Interface Requirements of a Minibinder for a DinB-like Domain-Containing Protein

The binder covered a surface of the DinB-like domain-containing protein formed mainly by short strands and their adjoining loops, with helices at the margins. This surface offered proline, phenylalanine and leucine side chains for nonpolar contact, interspersed with hydroxyl and backbone groups available for hydrogen bonding.

Target sequence: MNQPTNVPEYWLRGPLTDPAGSGQTVPALLQPAAHALLQARDDIRHALVGFPDSALWVRPAGLASVGFHLQHIAGVQDRMLTYARHEALTDAQFAALKQEGHPTAGQDTVAALLDRLSQQTDRTLAALCQTDPATLPDFRPVGRAGLPSTVGGLLFHAAEHSMRHTGQLLVTAKVVGNG

The binder was a 68-residue chain comprising an N-terminal loop and two helices.

Starting sequence: MKKPYKVSEFDSIEEYKKFFKKELKEFKERVSKKTDGDPDAIAEVDNLEKIQLGLIEEPLKLYFEKKK

Co-folded model of the target and the binder:
Amino acid sequence: MNQPTNVPEYWLRGPLTDPAGSGQTVPALLQPAAHALLQARDDIRHALVGFPDSALWVRPAGLASVGFHLQHIAGVQDRMLTYARHEALTDAQFAALKQEGHPTAGQDTVAALLDRLSQQTDRTLAALCQTDPATLPDFRPVGRAGLPSTVGGLLFHAAEHSMRHTGQLLVTAKVVGNG
Amino acid sequence: MKKPYKVSEFDSIEEYKKFFKKELKEFKERVSKKTDGDPDAIAEVDNLEKIQLGLIEEPLKLYFEKKK
């Protein structure tokens, strides 16, 4: 279901050699994160084949919608990359966070949301490729609460959180898409 | 004074770990205050410390072994 034919899932494929198309490889310590990001994207694409735009914002049992998960996966990646650069979130990023779960211009169809997710996944993969492994222990406080983290922890969280929400999205899509 | 945030600002693994543990202790105190000492919330901060120190152990060793 996740792969056409018998191509193995990413965790079985070995090191990625140029996943962002930049001519750079992913550092060895970050390969598992890159595999998870690609698997999340591919699983979501497959699960949403034929998924109707009208079901995007349905909240089964009051839980998060498919549209929320799509927005949130991309948003968390964007925010974790910002924190990894030792930058504060911009006003636009805070506004985007507040809008997760709601249709907005350019985020109201399955096709548009999948395109935005794919573009963000490419940016995250590029960031992994560009990360000097020596900086992985650099200190990074997160958010206004100042949660102690590191460059490595943030990059891992971007991938881990993407897979967590992918699992929820796949179930939610089955529940709401075909009843 | 600005908080150090790059591993290059430290002279040793021990100095960096001491700094990170201090930041976690201060965060734990904030969590304790916000949650009125909820033991589950406190346990999550202790788990965060284990996870973060484990993740940085090999990169820290590599950095300081290569330091000029």

Every structure and binding outcome described here was predicted computationally, and none was measured. Each trial mutated the current lead, meaning the best binder up to that point, and was compared with it.

1. Tyr5→Gln/Glu23→Ile altered the binder's loop and first helix. Tyr5 had rested against target His86 and Phe139, with a backbone hydrogen bond to the latter, while Glu23 had touched target Phe139 and Pro148. When modeled, the pair appeared to impair binding, and the starting design remained the current lead. The variant could not be placed reliably on the target. Disturbed packing around Phe139 was a plausible cause, although neither mutation could be singled out.

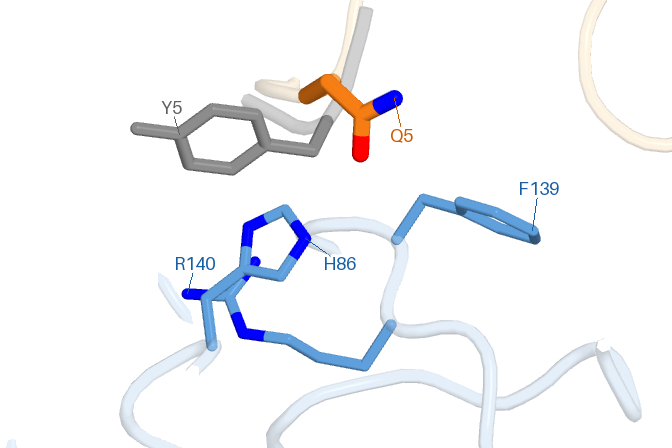
Binder Tyr5→Gln is shown with the old side chain in gray, the new one in orange, and target His86, Phe139 and Arg140 in blue. Throughout, dashed lines are the polar contacts of just the one model drawn; some don't hold up in repeat predictions, and the text doesn't count them.

2. Tyr5→Lys/Ile56→Asn replaced the same tyrosine and a second-helix isoleucine that had contacted target Pro137 and Thr150. Predicted binding rose, and the variant became the current lead. Lys5 kept the backbone bond to target Phe139, which requires no particular side chain. Asn56 stayed against Pro137 and formed a hydrogen bond to Thr150, while binder Lys2 and Pro4 gained contact with target Pro141 and His86, respectively. Either the new bond or the adjusted loop may have contributed.

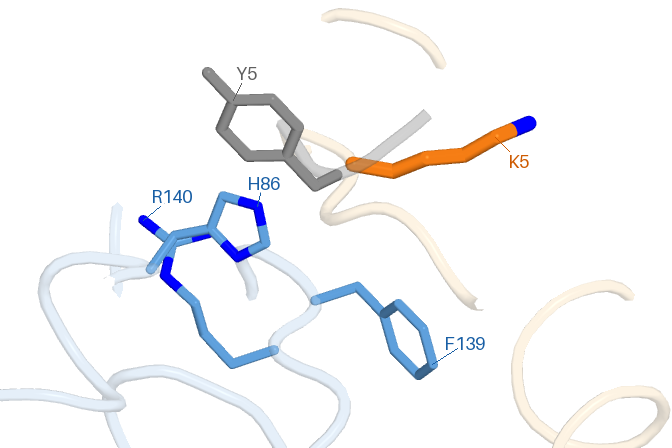
Binder Tyr5→Lys is shown beside target His86, Phe139 and Arg140.

3. Phe27→Ala/Leu55→Asn removed a first-helix ring that had spanned target Ala145 through Pro148 and a second-helix leucine that had met target Phe156. In terms of predicted binding, this was a step backward from the current lead, and it was not kept. No dependable binding geometry emerged. Both mutations reduced nonpolar surface, which probably accounted for the decline.

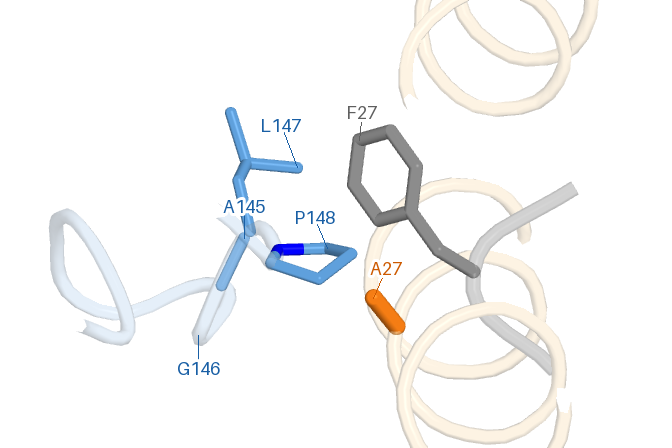
Binder Phe27→Ala is shown with target Ala145, Gly146, Leu147 and Pro148.

4. Tyr16→Phe/Phe19→Ser changed two aromatic residues of the first helix. Tyr16 had lain against target Pro137 and hydrogen-bonded to its backbone, and Phe19 had contacted target Phe139. In the model, the pair appeared to impair binding severely, and it was discarded. The binder's placement was uncertain. Phenylalanine lacks the bonding hydroxyl and serine cannot supply a ring's packing, so either loss could have been responsible.

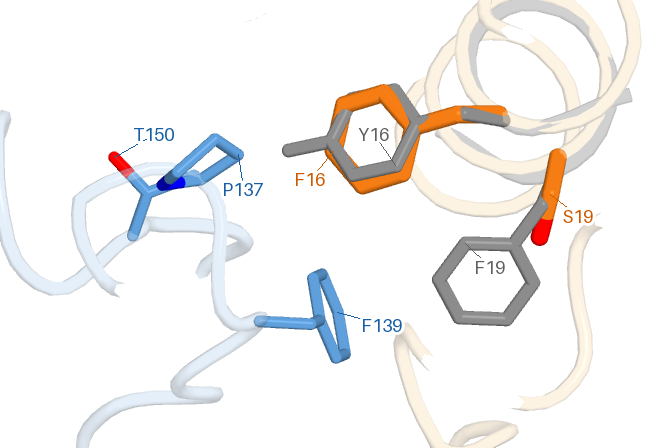
Binder Tyr16→Phe/Phe19→Ser is overlaid on the earlier pose, with target Pro137, Phe139 and Thr150.

5. Lys5→Tyr/Leu24→Phe enlarged the loop residue bonded to the backbone of target Phe139 and a first-helix residue touching target Pro148. Binding held about steady, according to the model, and the current lead was retained. Tyr5 added packing with target His86, Phe139 and Pro141 and a backbone bond to Arg140, while Phe24 still met Pro148. Binder Lys2 and Pro4 lost their packing, as did Leu48 against target Leu147, perhaps offsetting these gains.

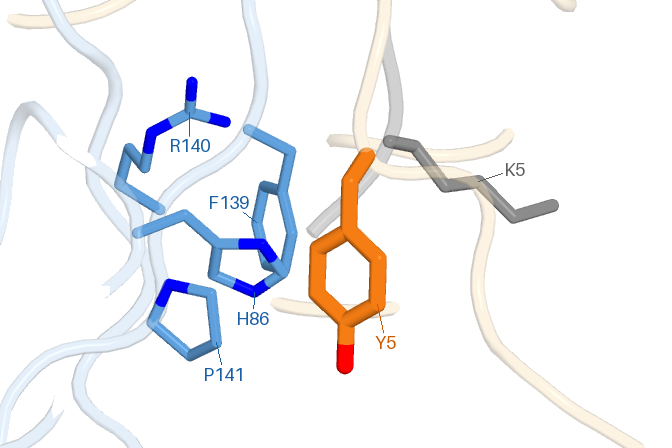
Binder Lys5→Tyr is shown with target His86, Phe139, Arg140 and Pro141.

6. Lys3→Tyr altered a loop residue that had only grazed target Phe139 and Pro141. For computed binding, it was a large step backward, and Lys3 was kept. The prediction did not settle on a trustworthy complex, and the lysine's slight contacts did not explain so large an effect.

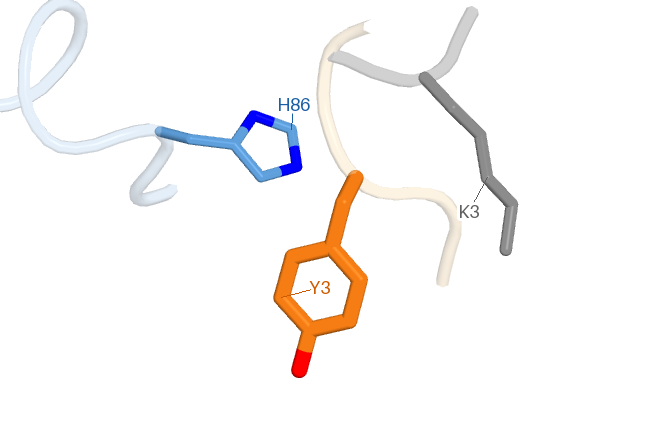
Binder Lys3→Tyr is overlaid on the earlier pose, near target His86.

7. Leu48→His replaced a second-helix residue that had lain against target Leu147 and Pro148. The modeled mutation appeared to enhance binding and was carried forward. His48 preserved the Leu147 contact and formed a hydrogen bond to the backbone of Pro148. Histidine probably suited this site because its ring could both pack and satisfy an exposed strand carbonyl, whereas leucine could only pack.

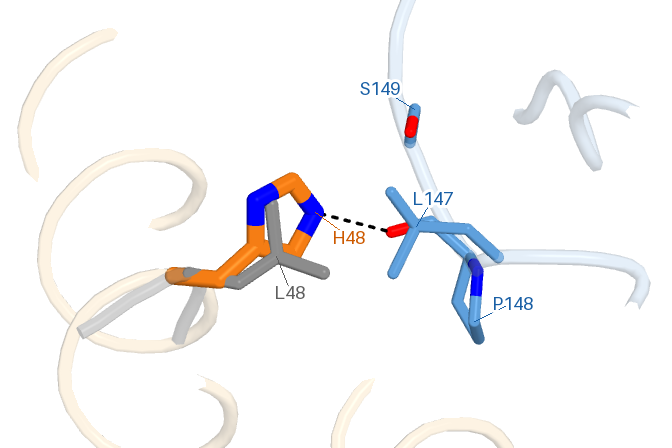
Binder Leu48→His is shown with target Leu147, Pro148 and Ser149.

8. Leu24→Met/Glu58→Leu changed the leucine touching target Pro148 and a second-helix glutamate that had no persistent partner on the target. Binding rose in the model, and both mutations entered the current lead. Met24 remained against Pro148, Leu58 brushed target Leu29, and binder Phe20 lost contact with target Thr150. A more adaptable side chain at position 24 or a nonpolar one at 58 may have helped, but these modest changes gave no clear explanation.

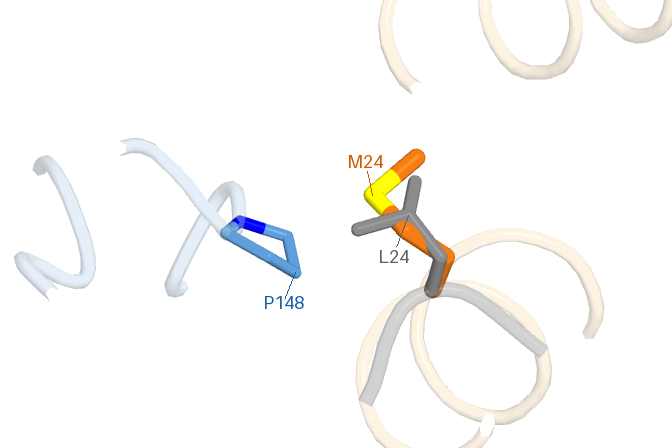
Binder Leu24→Met is shown against target Pro148.

9. Tyr16→Gln replaced the tyrosine that had both contacted target Pro137 and bonded to its backbone. In predicted binding, the variant fell far behind the current lead and was set aside. Gln16 made no lasting contact with the target, and the binder shifted position. Although glutamine can donate a hydrogen bond, it presumably lacked the reach and rigid packing surface of tyrosine.

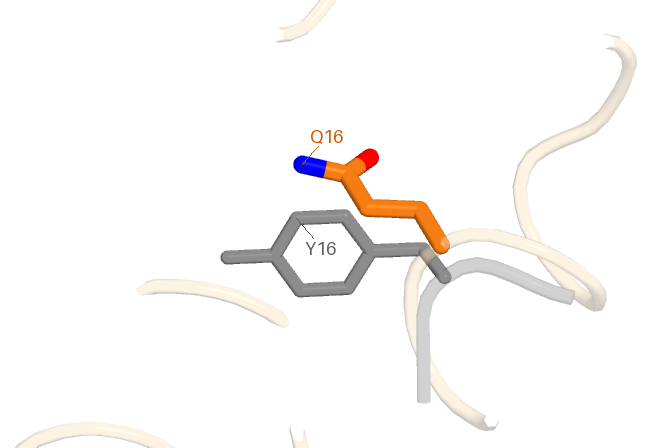
Binder Tyr16→Gln is shown with the old binder overlaid on the new pose and no target residue near enough to draw.

10. Glu23→Asp/Arg30→Ala shortened two first-helix side chains. Glu23 had touched target Phe139 and Pro148, and Arg30 had bonded to the backbone of target Ala145. As modeled, the pair appeared to impair binding greatly, leaving the current lead in place. No credible bound arrangement was obtained. Aspartate preserved the charge at position 23 but may have been too short to pack, although its effect could not be separated from the loss of arginine.

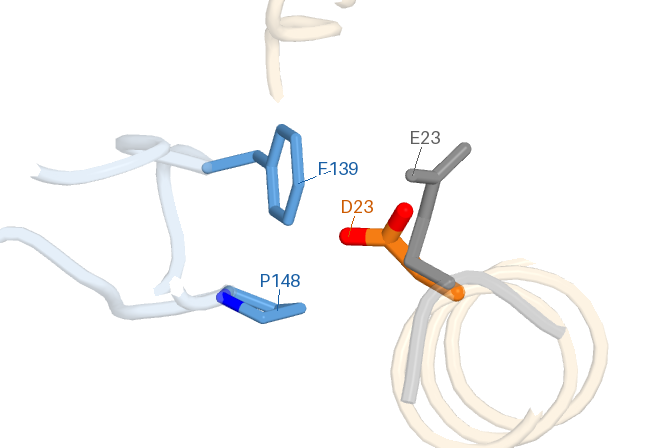
Binder Glu23→Asp is overlaid on the earlier pose, with target Phe139 and Pro148.

11. Phe27→Val/Asn56→His replaced the ring covering target Ala145 through Pro148 and the asparagine engaging target Pro137 and Thr150. Predicted binding dropped sharply, and neither mutation was retained. The complex was too uncertain for contacts to be assigned. Valine may have covered too little of the target, or histidine may have crowded the site near Thr150.

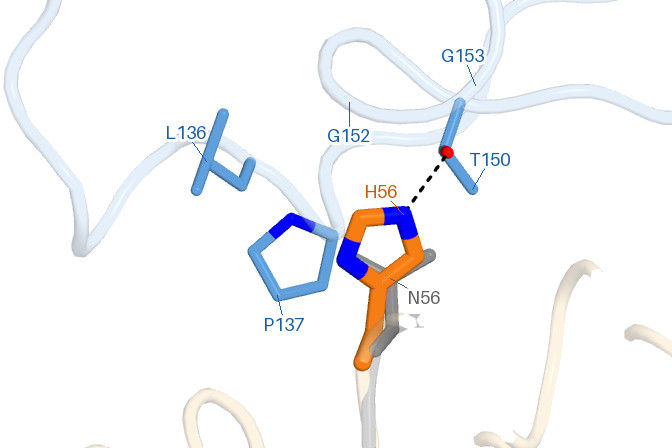
Binder Asn56→His is shown with target Leu136, Pro137, Thr150, Gly152 and Gly153.

12. Lys5→Tyr, now alone, changed the loop residue whose backbone had paired with target Phe139. In terms of computed binding, it was neither a clear gain nor a clear loss, and Lys5 stayed. Tyr5 kept the bond and added contact with target His86, suggesting that the backbone mattered more here than the ring. By inference, the gain in trial 2 more likely arose at position 56.

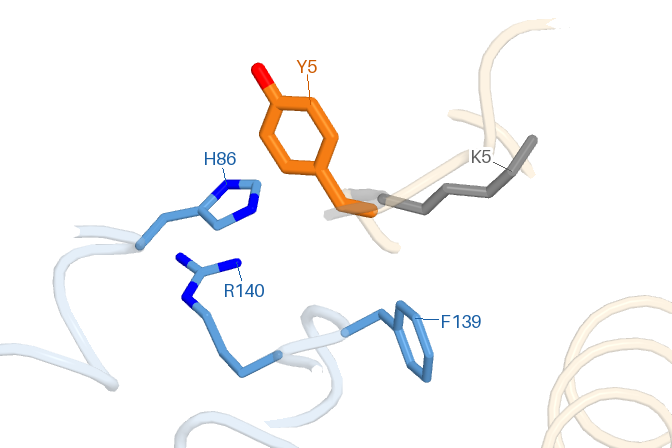
Binder Lys5→Tyr is shown beside target His86, Phe139 and Arg140.

13. Lys3→Arg/Phe19→Leu/Phe20→Tyr/Phe27→Met altered a loop lysine, by then without stable target contact, and three first-helix rings. Phe19 had met target Phe139, Phe20 had met target Phe139, Pro148 and Ser149, and Phe27 had covered target Ala145 through Pro148. The modeled combination appeared to impair binding severely and was dropped. The binder moved, Arg3, Leu19 and Tyr20 had no consistent partners, and Met27 only skimmed target Leu147. The phenylalanines probably seated the helix as a group, though their individual roles were unresolved.

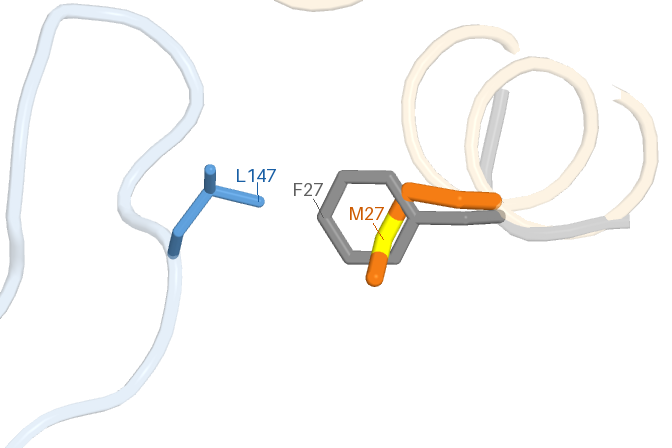
Binder Phe27→Met is shown near target Leu147, with the old binder overlaid on the new pose.

14. Pro4→Tyr/Leu55→Asn replaced a loop proline lightly touching target Phe139 and the leucine against target Phe156. Binding fell steeply, according to the model, and the current lead stood. Tyr4 reached target His86 and Arg140, but Asn55 disengaged and binder Phe20 lost contact with target Ser149. Leu55→Asn had also featured in the decline of trial 3, yet removing proline's constraint on the loop was another possible cause.

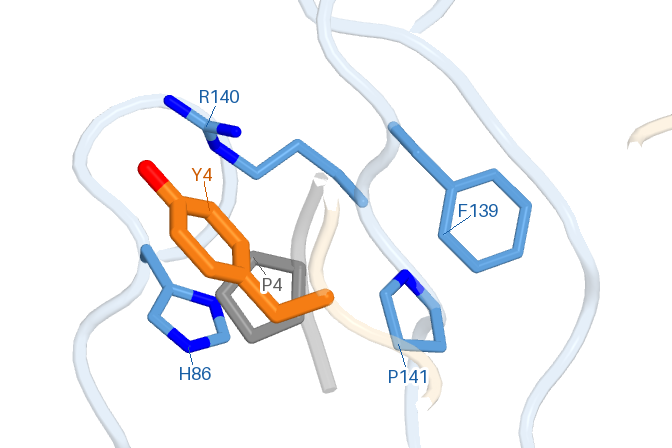
Binder Pro4→Tyr is shown with target His86, Phe139, Arg140 and Pro141.

15. Lys6→Arg/His48→Leu changed a loop lysine lying against target Asp138 and the histidine engaging target Leu147 and Pro148. For predicted binding, this was a step backward, and it was not adopted. Arg6 preserved the Asp138 contact, whereas Leu48 lost the hydrogen bond and only grazed Leu147. Taken with trial 7, this pointed to the loss of histidine as the likelier cause.

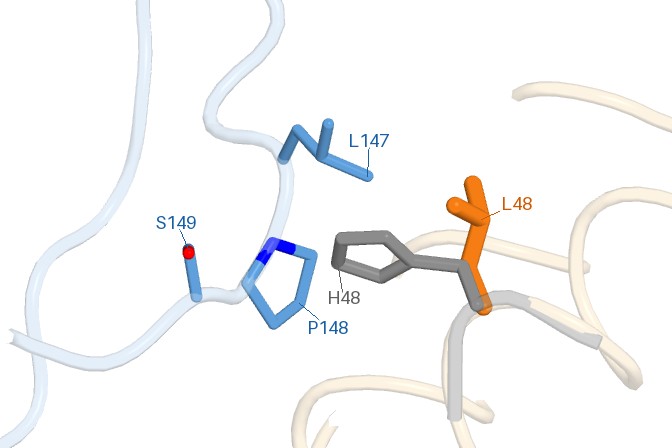
Binder His48→Leu is shown with target Leu147, Pro148 and Ser149.

16. Pro4→Tyr/Phe27→Ala/Gln52→Phe/Asn56→Thr affected the loop and both helices. Pro4 had brushed target Phe139, Phe27 had covered target Ala145 through Pro148, and Gln52 and Asn56 had hydrogen-bonded to target Thr150. When modeled, the set appeared to impair binding greatly, and it was discarded. Tyr4 met target His86 and Arg140, Ala27 retained only Leu147, Phe52 lay against Ser149 and Gly153, and Thr56 touched Pro137. The new packing apparently could not compensate for the missing ring and the lost bonds to Thr150.

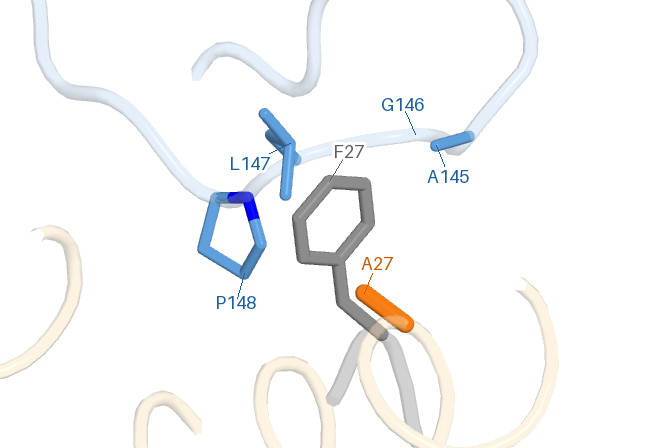
Binder Phe27→Ala is shown beside target Ala145, Gly146, Leu147 and Pro148.

17. Arg30→Asp/Leu55→Ser/Asn56→Val/Pro59→Ala changed the arginine bonded to target Ala145 and three second-helix residues. Leu55 had contacted target Phe156, Asn56 had engaged target Pro137 and Thr150, and Pro59 had touched target Leu29, Leu136 and Pro137. Predicted binding rose, and all four mutations were kept. Val56 gave up the hydrogen bond but nestled among target Leu136, Pro137, Thr150 and Gly152. Ala59 retained Leu136 and Pro137, and binder Leu58 settled against Leu29, while Asp30 disengaged and Ser55 made only glancing contact. Broader packing by valine and relief of proline's strain on the helix may have outweighed the losses, but no mutation was tested alone.

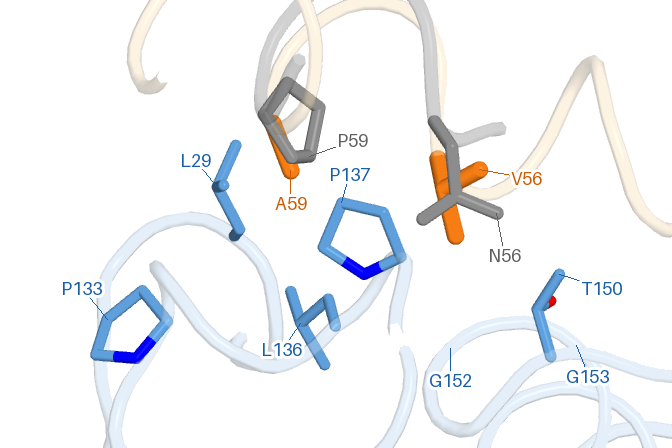
Binder Asn56→Val/Pro59→Ala is shown with target Leu29, Pro133, Leu136, Pro137, Thr150, Gly152 and Gly153.

The variant from trial 17 ranked highest overall and was predicted to bind far better than the starting design, from which it differed by Tyr5→Lys/Leu24→Met/Arg30→Asp/Leu48→His/Leu55→Ser/Ile56→Val/Glu58→Leu/Pro59→Ala. Its interface was modeled with confidence.

Final sequence: MKKPKKVSEFDSIEEYKKFFKKEMKEFKEDVSKKTDGDPDAIAEVDNHEKIQLGSVELALKLYFEKKK

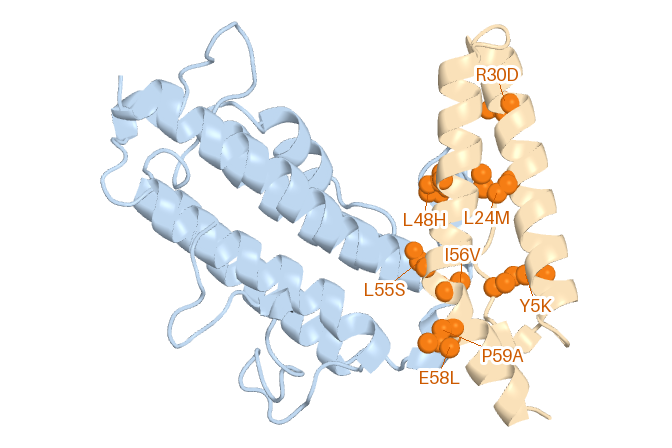
The whole final complex is shown with the target in pale blue, the binder in pale orange, and side chains that differ from the start as orange spheres.

The predictions favored a binder that covered target Pro137, Phe139, Leu147 and Pro148 while hydrogen-bonding to the nearby backbone. On the first helix, this meant tyrosine at position 16, phenylalanines at 19, 20 and 27, glutamate at 23 and a nonpolar residue at 24. On the second, it meant histidine at 48, glutamine at 52 to bond with target Thr150, compact nonpolar residues at 56 and 59, and leucine at 58. Of these preferences, only Tyr16 and His48 were supported by single mutations. The loop paired with target Asp138 and Phe139 through its backbone and accepted either lysine or tyrosine at position 5, while Arg30 and Leu55 were replaceable in at least one combination. The predictions disfavored tyrosine at position 3 and variants that replaced Tyr16, His48 or the interface phenylalanines. Less conclusively, they also argued against tyrosine at 4, asparagine at 55 and the replacement of Glu23 or Gln52.